# Shaping a minibinder for a rhodanese-like protein

A phenylalanine sits on a strand beside the helices and loops that form most of the binding site on our target, a rhodanese-like domain-containing protein from Ilyomonas limi.

Target sequence, possibly one domain of the protein: MRPAITKQEVQLLQQTNASVKMVDIRAIEEYEKQHIPRVMNIPAEHLNDNLIVFDREDIIVCICTHGKERSQQAAELLYHQGFKNTFYLLGGTAGWLNQETPLAKASTDISLLHLEAAMNNREN

Starting binder, 81 residues: SEEEEKEELKAFYESVGMTEEELQKGYERQLELFEKHGSVPEALKELYEEFKREGKPILSLLAFIRMVLLMARIAERRAAQ

All structures and binding changes here come from a computer model's assessment of each variant, with nothing measured. Each design mutates the running best and is compared with it. Mutations carry forward only when a design takes its place.

## 1. Lys45Glu, Ile74Leu

Binder Lys45, in helix 3, rests against target Thr16, while Ile74 has no steady contact. Should these mutations go into an affinity-maturation round?

Prediction: No; they seem to undermine binding. Glu45 adds a hydrogen bond to target Asn17, but binder Tyr48 loses its packing on Thr16 and Asn17. The new bond may not repay that loss.

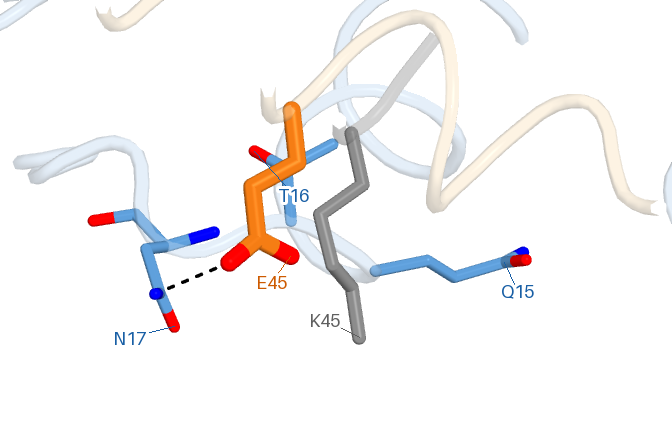
Lys45Glu near target Gln15, Thr16 and Asn17, with the old side chain gray, the new one orange and target residues blue. Each close-up shows one of several predicted models, with close polar atoms joined by dashes; some don't hold up in repeat predictions, and the text doesn't count them.

## 2. Leu31Phe, Arg66His, Ala75Val, Arg78Phe

Binder Leu31 packs against target His114. Arg66, in helix 4, forms a salt bridge with target Glu9 and a hydrogen bond to the Ala4 backbone. Ala75 and Arg78 graze the target's C-terminal helix. If made, would this variant lose grip?

Prediction: Yes, its grip would loosen greatly. The model cannot place it with confidence. Histidine is shorter than arginine and mostly uncharged, making position 66 one plausible cause.

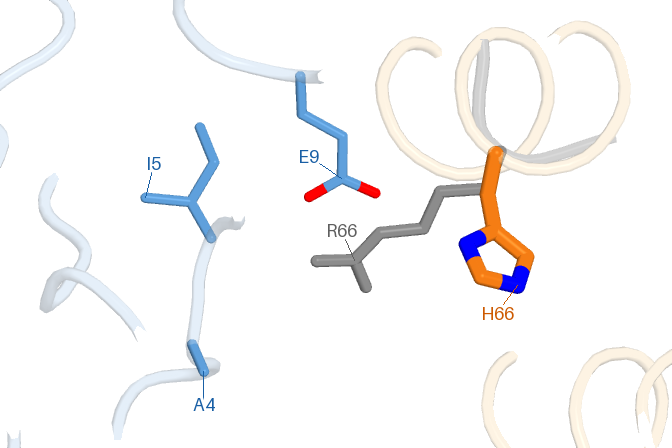
Arg66His with target Ala4, Ile5 and Glu9.

## 3. Ser15Phe, Phe64Val

Neither binder Ser15, in helix 1, nor Phe64, in helix 4, steadily touches the target. Is this variant predicted to be the better binder?

Prediction: Yes, far better, and it becomes the running best. Phe15 reaches target Pro3, while Val64 makes no contact. An aromatic ring against proline is favorable packing, but Val64 could also help by changing how the binder's helices settle.

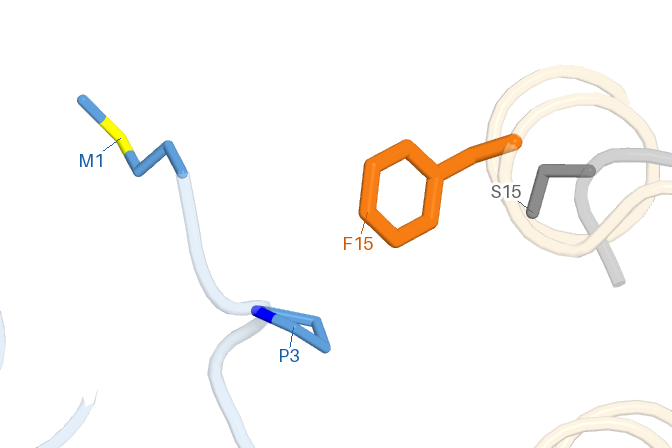
Ser15Phe with target Met1 and Pro3.

## 4. Leu31Phe, Leu59His, Arg66Met

Binder Leu31 meets target His114 and Ala118, Leu59 lies against target Phe87, and Arg66 holds target Glu9 and Ala4. Do these mutations belong in the maturation round?

Prediction: No; they seem to undermine binding severely. The binder moves, bringing Phe31 onto target Met119 and Arg122. His59 only brushes Phe87, and Met66 can form neither of arginine's polar links, losses that probably outweigh the new packing.

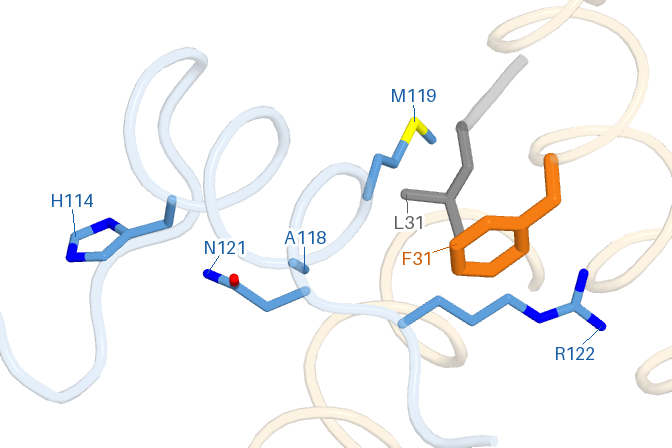
Leu31Phe with target His114, Ala118, Met119 and Arg122.

## 5. Ser39Leu, Leu62Glu

Binder Ser39, in a loop, skims target Ser111. Leu62, in helix 4, nestles among target Ile5, Glu9 and Phe87. Would this variant lose its hold?

Prediction: Yes, its hold would weaken sharply, and no reliable complex emerges. Glu62 is the likelier cause, since it would put a negative charge between hydrophobic side chains and beside another glutamate.

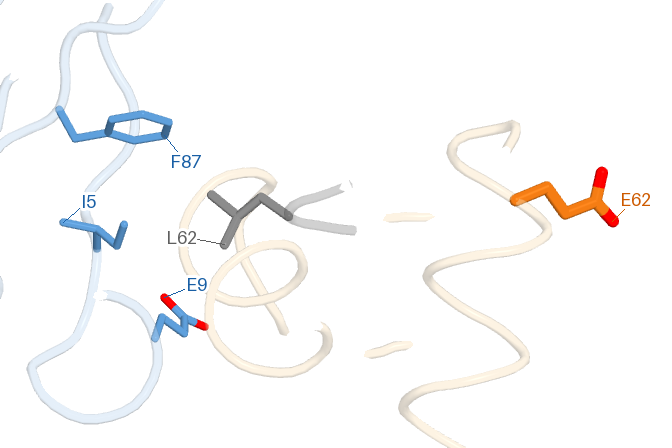
Leu62Glu, overlaid on the earlier design's pose, with target Ile5, Glu9 and Phe87.

## 6. Lys45Glu, Ala75Trp

Binder Lys45 touches target Thr16, and Ala75 sits against target Ala117. Is this variant expected to bind better?

Prediction: No, worse. The binder repositions, with Trp75 on target Leu112 and Glu116. As in design 1, Glu45 bonds to target Asn17 while binder Tyr48 leaves Thr16. The repetition casts suspicion on Glu45 without clearing the bulky tryptophan.

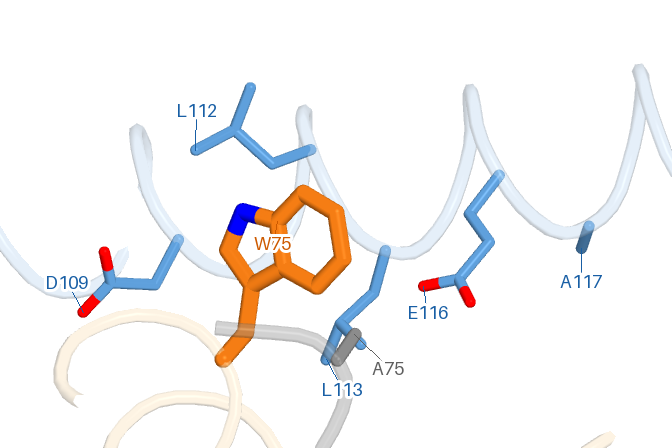
Ala75Trp with target Leu112, Glu116 and Ala117.

## 7. Lys10Arg, Phe34Tyr, Tyr48Arg

Binder Lys10 makes no steady contact. Phe34, in helix 2, packs against target Ser111, His114 and Leu115, and Tyr48, in helix 3, covers target Thr16, Asn17 and Ala18. Should these mutations advance to maturation?

Prediction: Yes; they seem to boost binding, giving a new running best. Tyr34 moves to target Leu112, Arg48 keeps Thr16 and Ala18, and Arg10 stays clear. Binder Phe12 gains target Phe87, although Phe15 leaves Pro3. The benefit may come from the overall reseating.

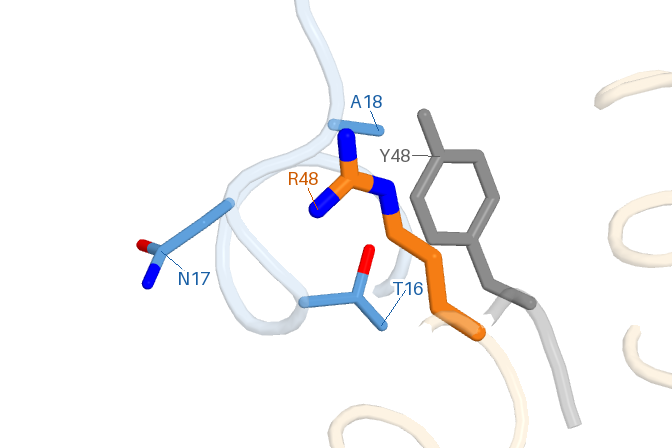
Tyr48Arg with target Thr16, Asn17 and Ala18.

## 8. Gln30Tyr, Arg48Lys, Ser60Trp, Ala75Glu

Binder Gln30 and Ser60 lack steady contacts. Arg48 rests on target Thr16 and Ala18, and Ala75 now meets target His114. If made, would this variant lose grip?

Prediction: No, its grip would tighten, and it becomes the running best. Lys48 adds hydrogen bonds to the backbone of target Thr16 and Asn17, where carbonyls at a helix end should suit its positive charge. Binder Phe15 regains target Pro3. Tyr30 grazes target Leu113, Trp60 stays clear, and Glu75 packs against target Leu115 and Glu116 despite the like charge. No single mutation can take the credit.

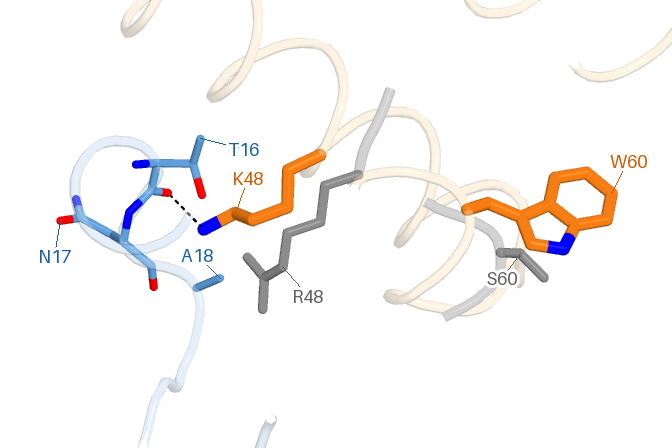
Arg48Lys and Ser60Trp, with target Thr16, Asn17 and Ala18.

## 9. Leu44Tyr, Leu69His

Binder Leu44 and Leu69 both press on target Leu12, and Leu69 also reaches Gln8. Is this variant predicted to be the better binder?

Prediction: No, predicted worse. Tyr44 keeps Leu12, but His69 gives up both partners, and binder Leu62 slips off target Ile5. A polar ring probably covers this hydrophobic patch less well than leucine.

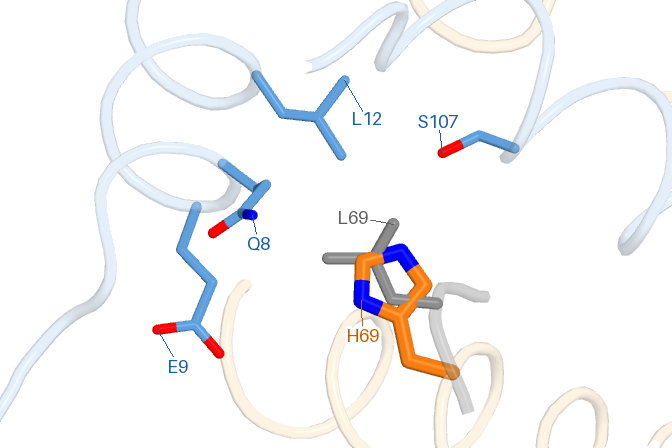
Leu69His with target Gln8, Glu9, Leu12 and Ser107.

## 10. Tyr34Asp, Lys45Gln

Binder Tyr34 packs against target Ile110 and hydrogen-bonds to its backbone, while Lys45 touches target Thr16. Should these mutations enter the maturation round?

Prediction: Optional; binding seems unaffected, so the running best stays. Gln45 keeps Thr16, and Asp34 has no steady partner. Apparently both the lysine's charge and the tyrosine's contacts are dispensable.

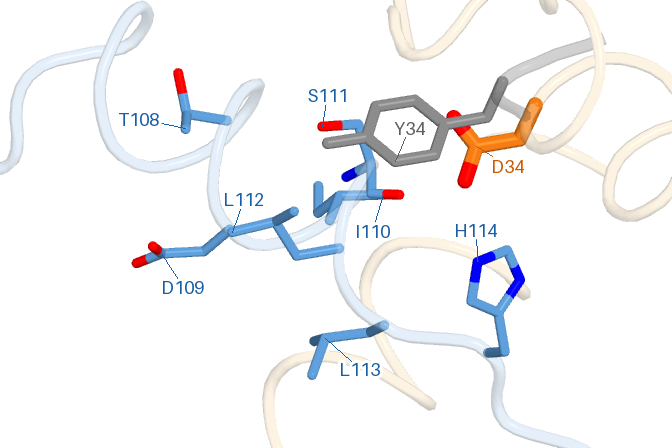
Tyr34Asp with target Ile110 and its neighbors from Thr108 to His114.

## 11. Lys48Arg, Leu61Pro

Binder Lys48 bonds to the backbone of target Thr16 and Asn17, and Leu61, in helix 4, leans on Thr16. Would this variant's grip loosen?

Prediction: No, it would stay about the same. Arg48 keeps the Thr16 bond, while Pro61 loses contact. Proline usually strains a helix, but new packing, including binder Leu62 on target Leu13, may compensate.

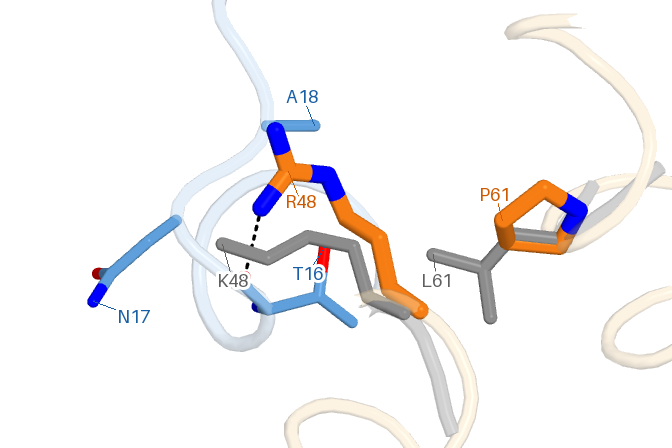
Lys48Arg and Leu61Pro near target Thr16, Asn17 and Ala18, with the old binder overlaid on the new pose.

## 12. Tyr34Phe, Met71Glu

Binder Tyr34 holds target Ile110, and Met71 lies against target Glu116. Does the model favor this variant?

Prediction: No, binding is predicted comparable. Glu71 loses contact, Phe34 returns to target Ser111, His114 and Leu115, and binder Glu35 gains a salt bridge to target Arg122. This part of the target seems to accept several arrangements.

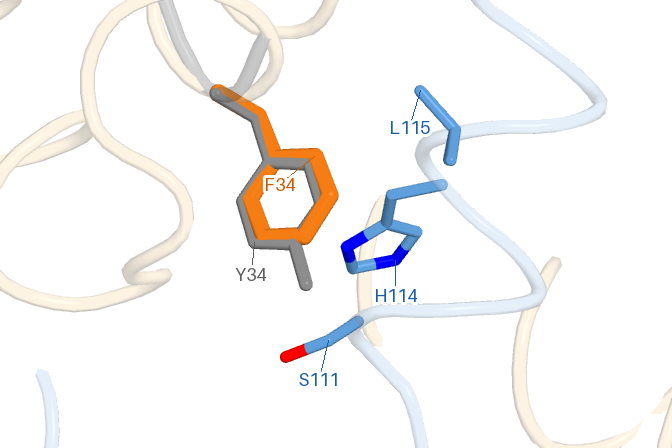
Tyr34Phe near target Ser111, His114 and Leu115, with the old binder overlaid on the new pose.

## 13. Glu28Asp, Leu31Tyr, Arg66Tyr, Met67Val

Binder Leu31 touches target Ala117, and Arg66 links to target Glu9 and Ala4. Glu28 and Met67 have no steady partners. Are these mutations worth taking into maturation?

Prediction: No; they seem to weaken binding. Tyr66 merely brushes Glu9, Tyr31 and Asp28 make no contact, and Val67 grazes target Met119. Losing arginine's polar links is a likely cost, though each Arg66 replacement has come with an aromatic residue at 31.

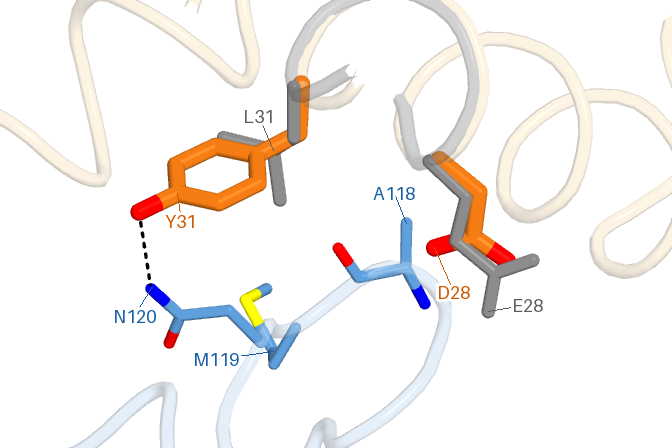
Leu31Tyr and Glu28Asp near target Ala118, Met119 and Asn120, with the old binder overlaid on the new pose.

## 14. Glu28Leu, Leu44Tyr, Ile65Glu

Binder Glu28 is clear of the target. Leu44 meets target Leu12, and Ile65, in helix 4, spans Leu12 and Leu13. If made, would this variant lose grip?

Prediction: Yes, its grip would loosen greatly. Leu28 stays clear and Tyr44 keeps Leu12, but Glu65 trades Leu13 for target Glu9. A carboxylate against leucine and near another acid is probably costly, although Tyr44, shared with design 9, may contribute.

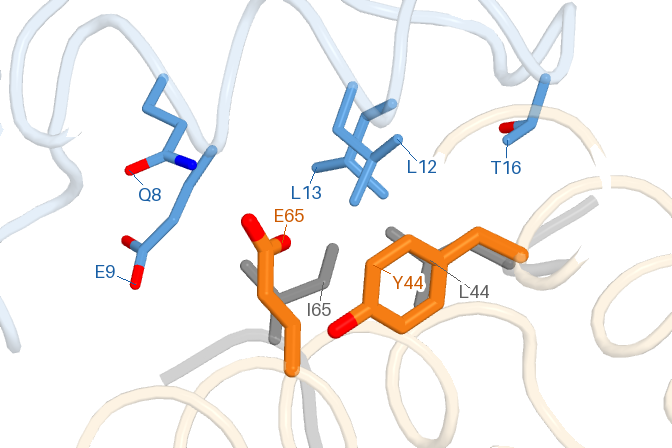
Ile65Glu and Leu44Tyr with target Glu9, Leu12 and Leu13.

## 15. Leu31Ala, Lys45Glu, Leu59Asp, Leu62Met

Binder Leu31 touches target Ala117, and Lys45 touches target Thr16. Leu59 covers target Asn85 and Phe87, while Leu62 meets target Ile5, Glu9 and Phe87. Is this variant predicted to bind better?

Prediction: No, worse. Ala31 loses contact, while Met62 retains leucine's partners. Asp59 forms a salt bridge with target Arg2, but it and binder Phe12 both leave Phe87. Glu45 again bonds to target Asn17 as binder residue 48 loses Thr16. The new polar links seem a poor trade for the lost contacts.

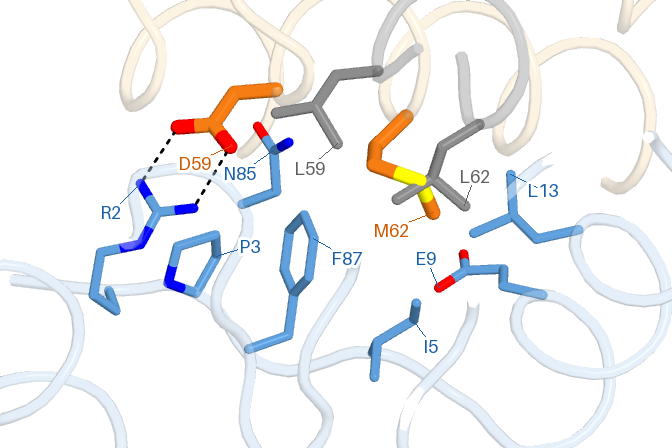
Leu62Met and Leu59Asp with target Arg2, Ile5, Glu9, Asn85 and Phe87.

## 16. Phe15Leu, Tyr27Arg, Tyr34Val

Binder Phe15 rests on target Arg2 and Pro3, Tyr27 skims the target's C-terminal helix, and Tyr34 holds target Ile110. Should these mutations join the maturation round?

Prediction: Optional; binding seems little changed. Arg27 and Val34 make no steady contact, while Leu15 still reaches Pro3, suggesting that position 15 needs no aromatic ring.

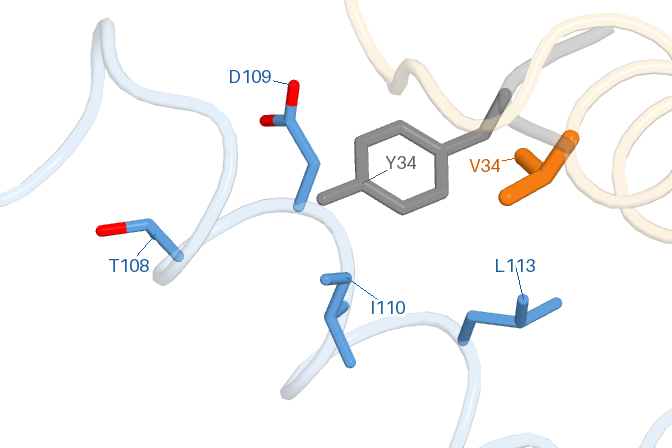
Tyr34Val with target Thr108, Asp109, Ile110 and Leu113.

## 17. Lys6Gln, Phe15Tyr, Ile74Tyr, Glu76Asp

Binder Phe15 packs against target Arg2 and Pro3, and Ile74 brushes target Glu116. Lys6 and Glu76 have no steady partners. Would this variant lose its hold?

Prediction: No, its hold would be much the same. Tyr15 swaps packing for a hydrogen bond to Arg2, apparently an even exchange. Gln6 and Tyr74 stay clear, and Asp76 only grazes target Lys105.

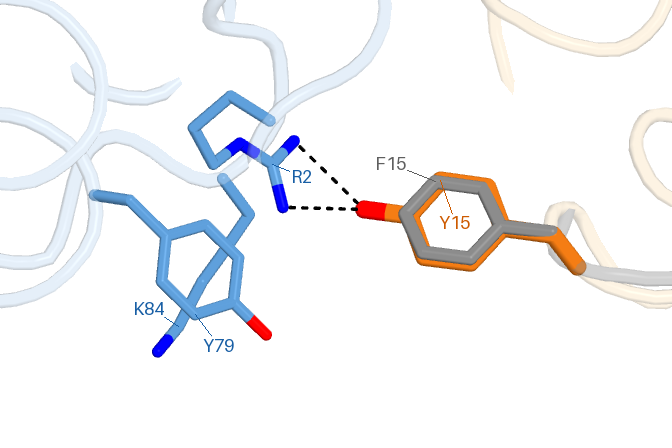
Phe15Tyr near target Arg2, Tyr79 and Lys84, with the old binder overlaid on the new pose.

## 18. Phe12Thr, Tyr34Pro, Ile58Leu

Binder Phe12, in helix 1, meets target Phe87, Tyr34 holds target Ile110, and Ile58 touches target Ile59. Is this variant expected to be the better binder?

Prediction: No, worse. Leu58 keeps Ile59 and adds target Ala18, but Thr12 and Pro34 make no contact. Since position 34 has lost contact harmlessly before, likelier causes are the missing ring against Phe87 or proline distorting helix 2.

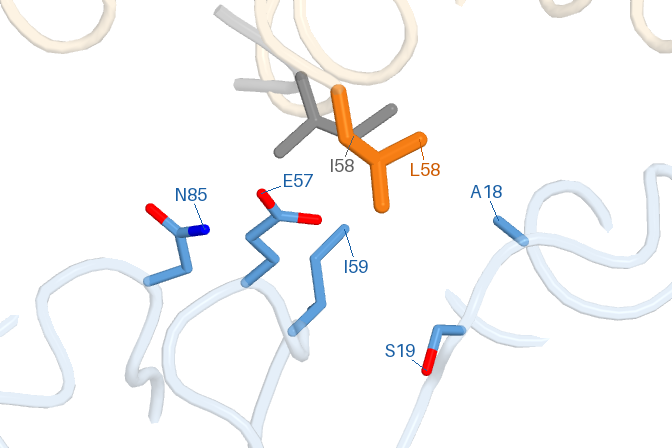
Ile58Leu with target Ala18, Glu57, Ile59 and Asn85.

## 19. Phe15Leu, Pro41Ser, Leu59Val

Binder Phe15 touches target Arg2 and Pro3, Pro41 meets target Gln15, and Leu59 covers target Asn85 and Phe87. Should these mutations go into maturation?

Prediction: Optional; binding seems unaffected. Leu15 keeps Pro3, Ser41 keeps Gln15, and Val59 keeps both partners. Compared with histidine and aspartate, valine suggests that hydrophobic character matters more than length at 59.

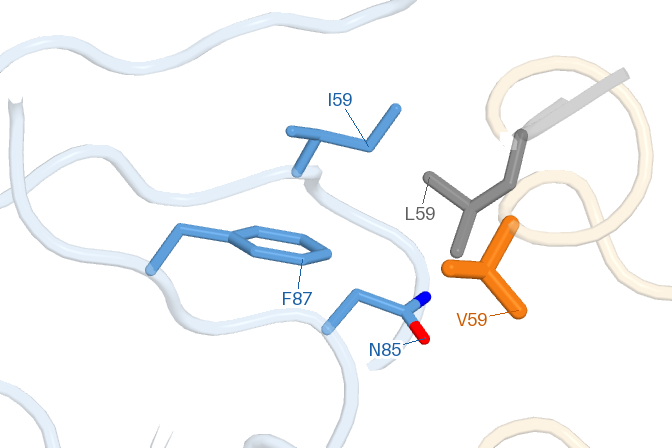
Leu59Val with target Ile59, Asn85 and Phe87.

## What this target wants

The overall best is design 8, predicted to bind far better than the start, with a confidently modelled interface. It carries Lys10Arg, Ser15Phe, Gln30Tyr, Phe34Tyr, Tyr48Lys, Ser60Trp, Phe64Val and Ala75Glu.

Final binder: SEEEEKEELRAFYEFVGMTEEELQKGYERYLELYEKHGSVPEALKELKEEFKREGKPILWLLAVIRMVLLMARIEERRAAQ

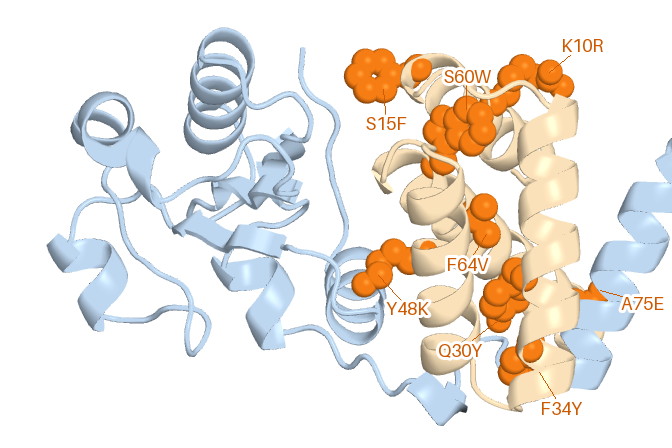
The final complex, with the target pale blue, the binder pale orange and side chains that differ from the start as orange spheres.

The predictions favor a hydrophobic face on binder helix 4: leucine or valine at 59 and Leu62 against target Phe87, with Ile65 and Leu69 over target Leu12. Binder Phe12 and Leu44 extend that face, and Arg66 appears to secure it through target Glu9 and the Ala4 backbone.

At the edges, they favor lysine or arginine at binder 48, beside the backbone of target Thr16, and phenylalanine, leucine or tyrosine at 15, near the target's N-terminus. Binder position 34 accepts varied side chains, while Leu31 is safest retained.

They disfavor acids at binder 45, 59, 62 and 65, histidine at 59 or 69, tyrosine at 44, and replacing Arg66. Because mutations always came in groups, each preference is an inference. The broadest is to avoid buying a new hydrogen bond or salt bridge at the cost of packing around target Leu12, Thr16 and Phe87.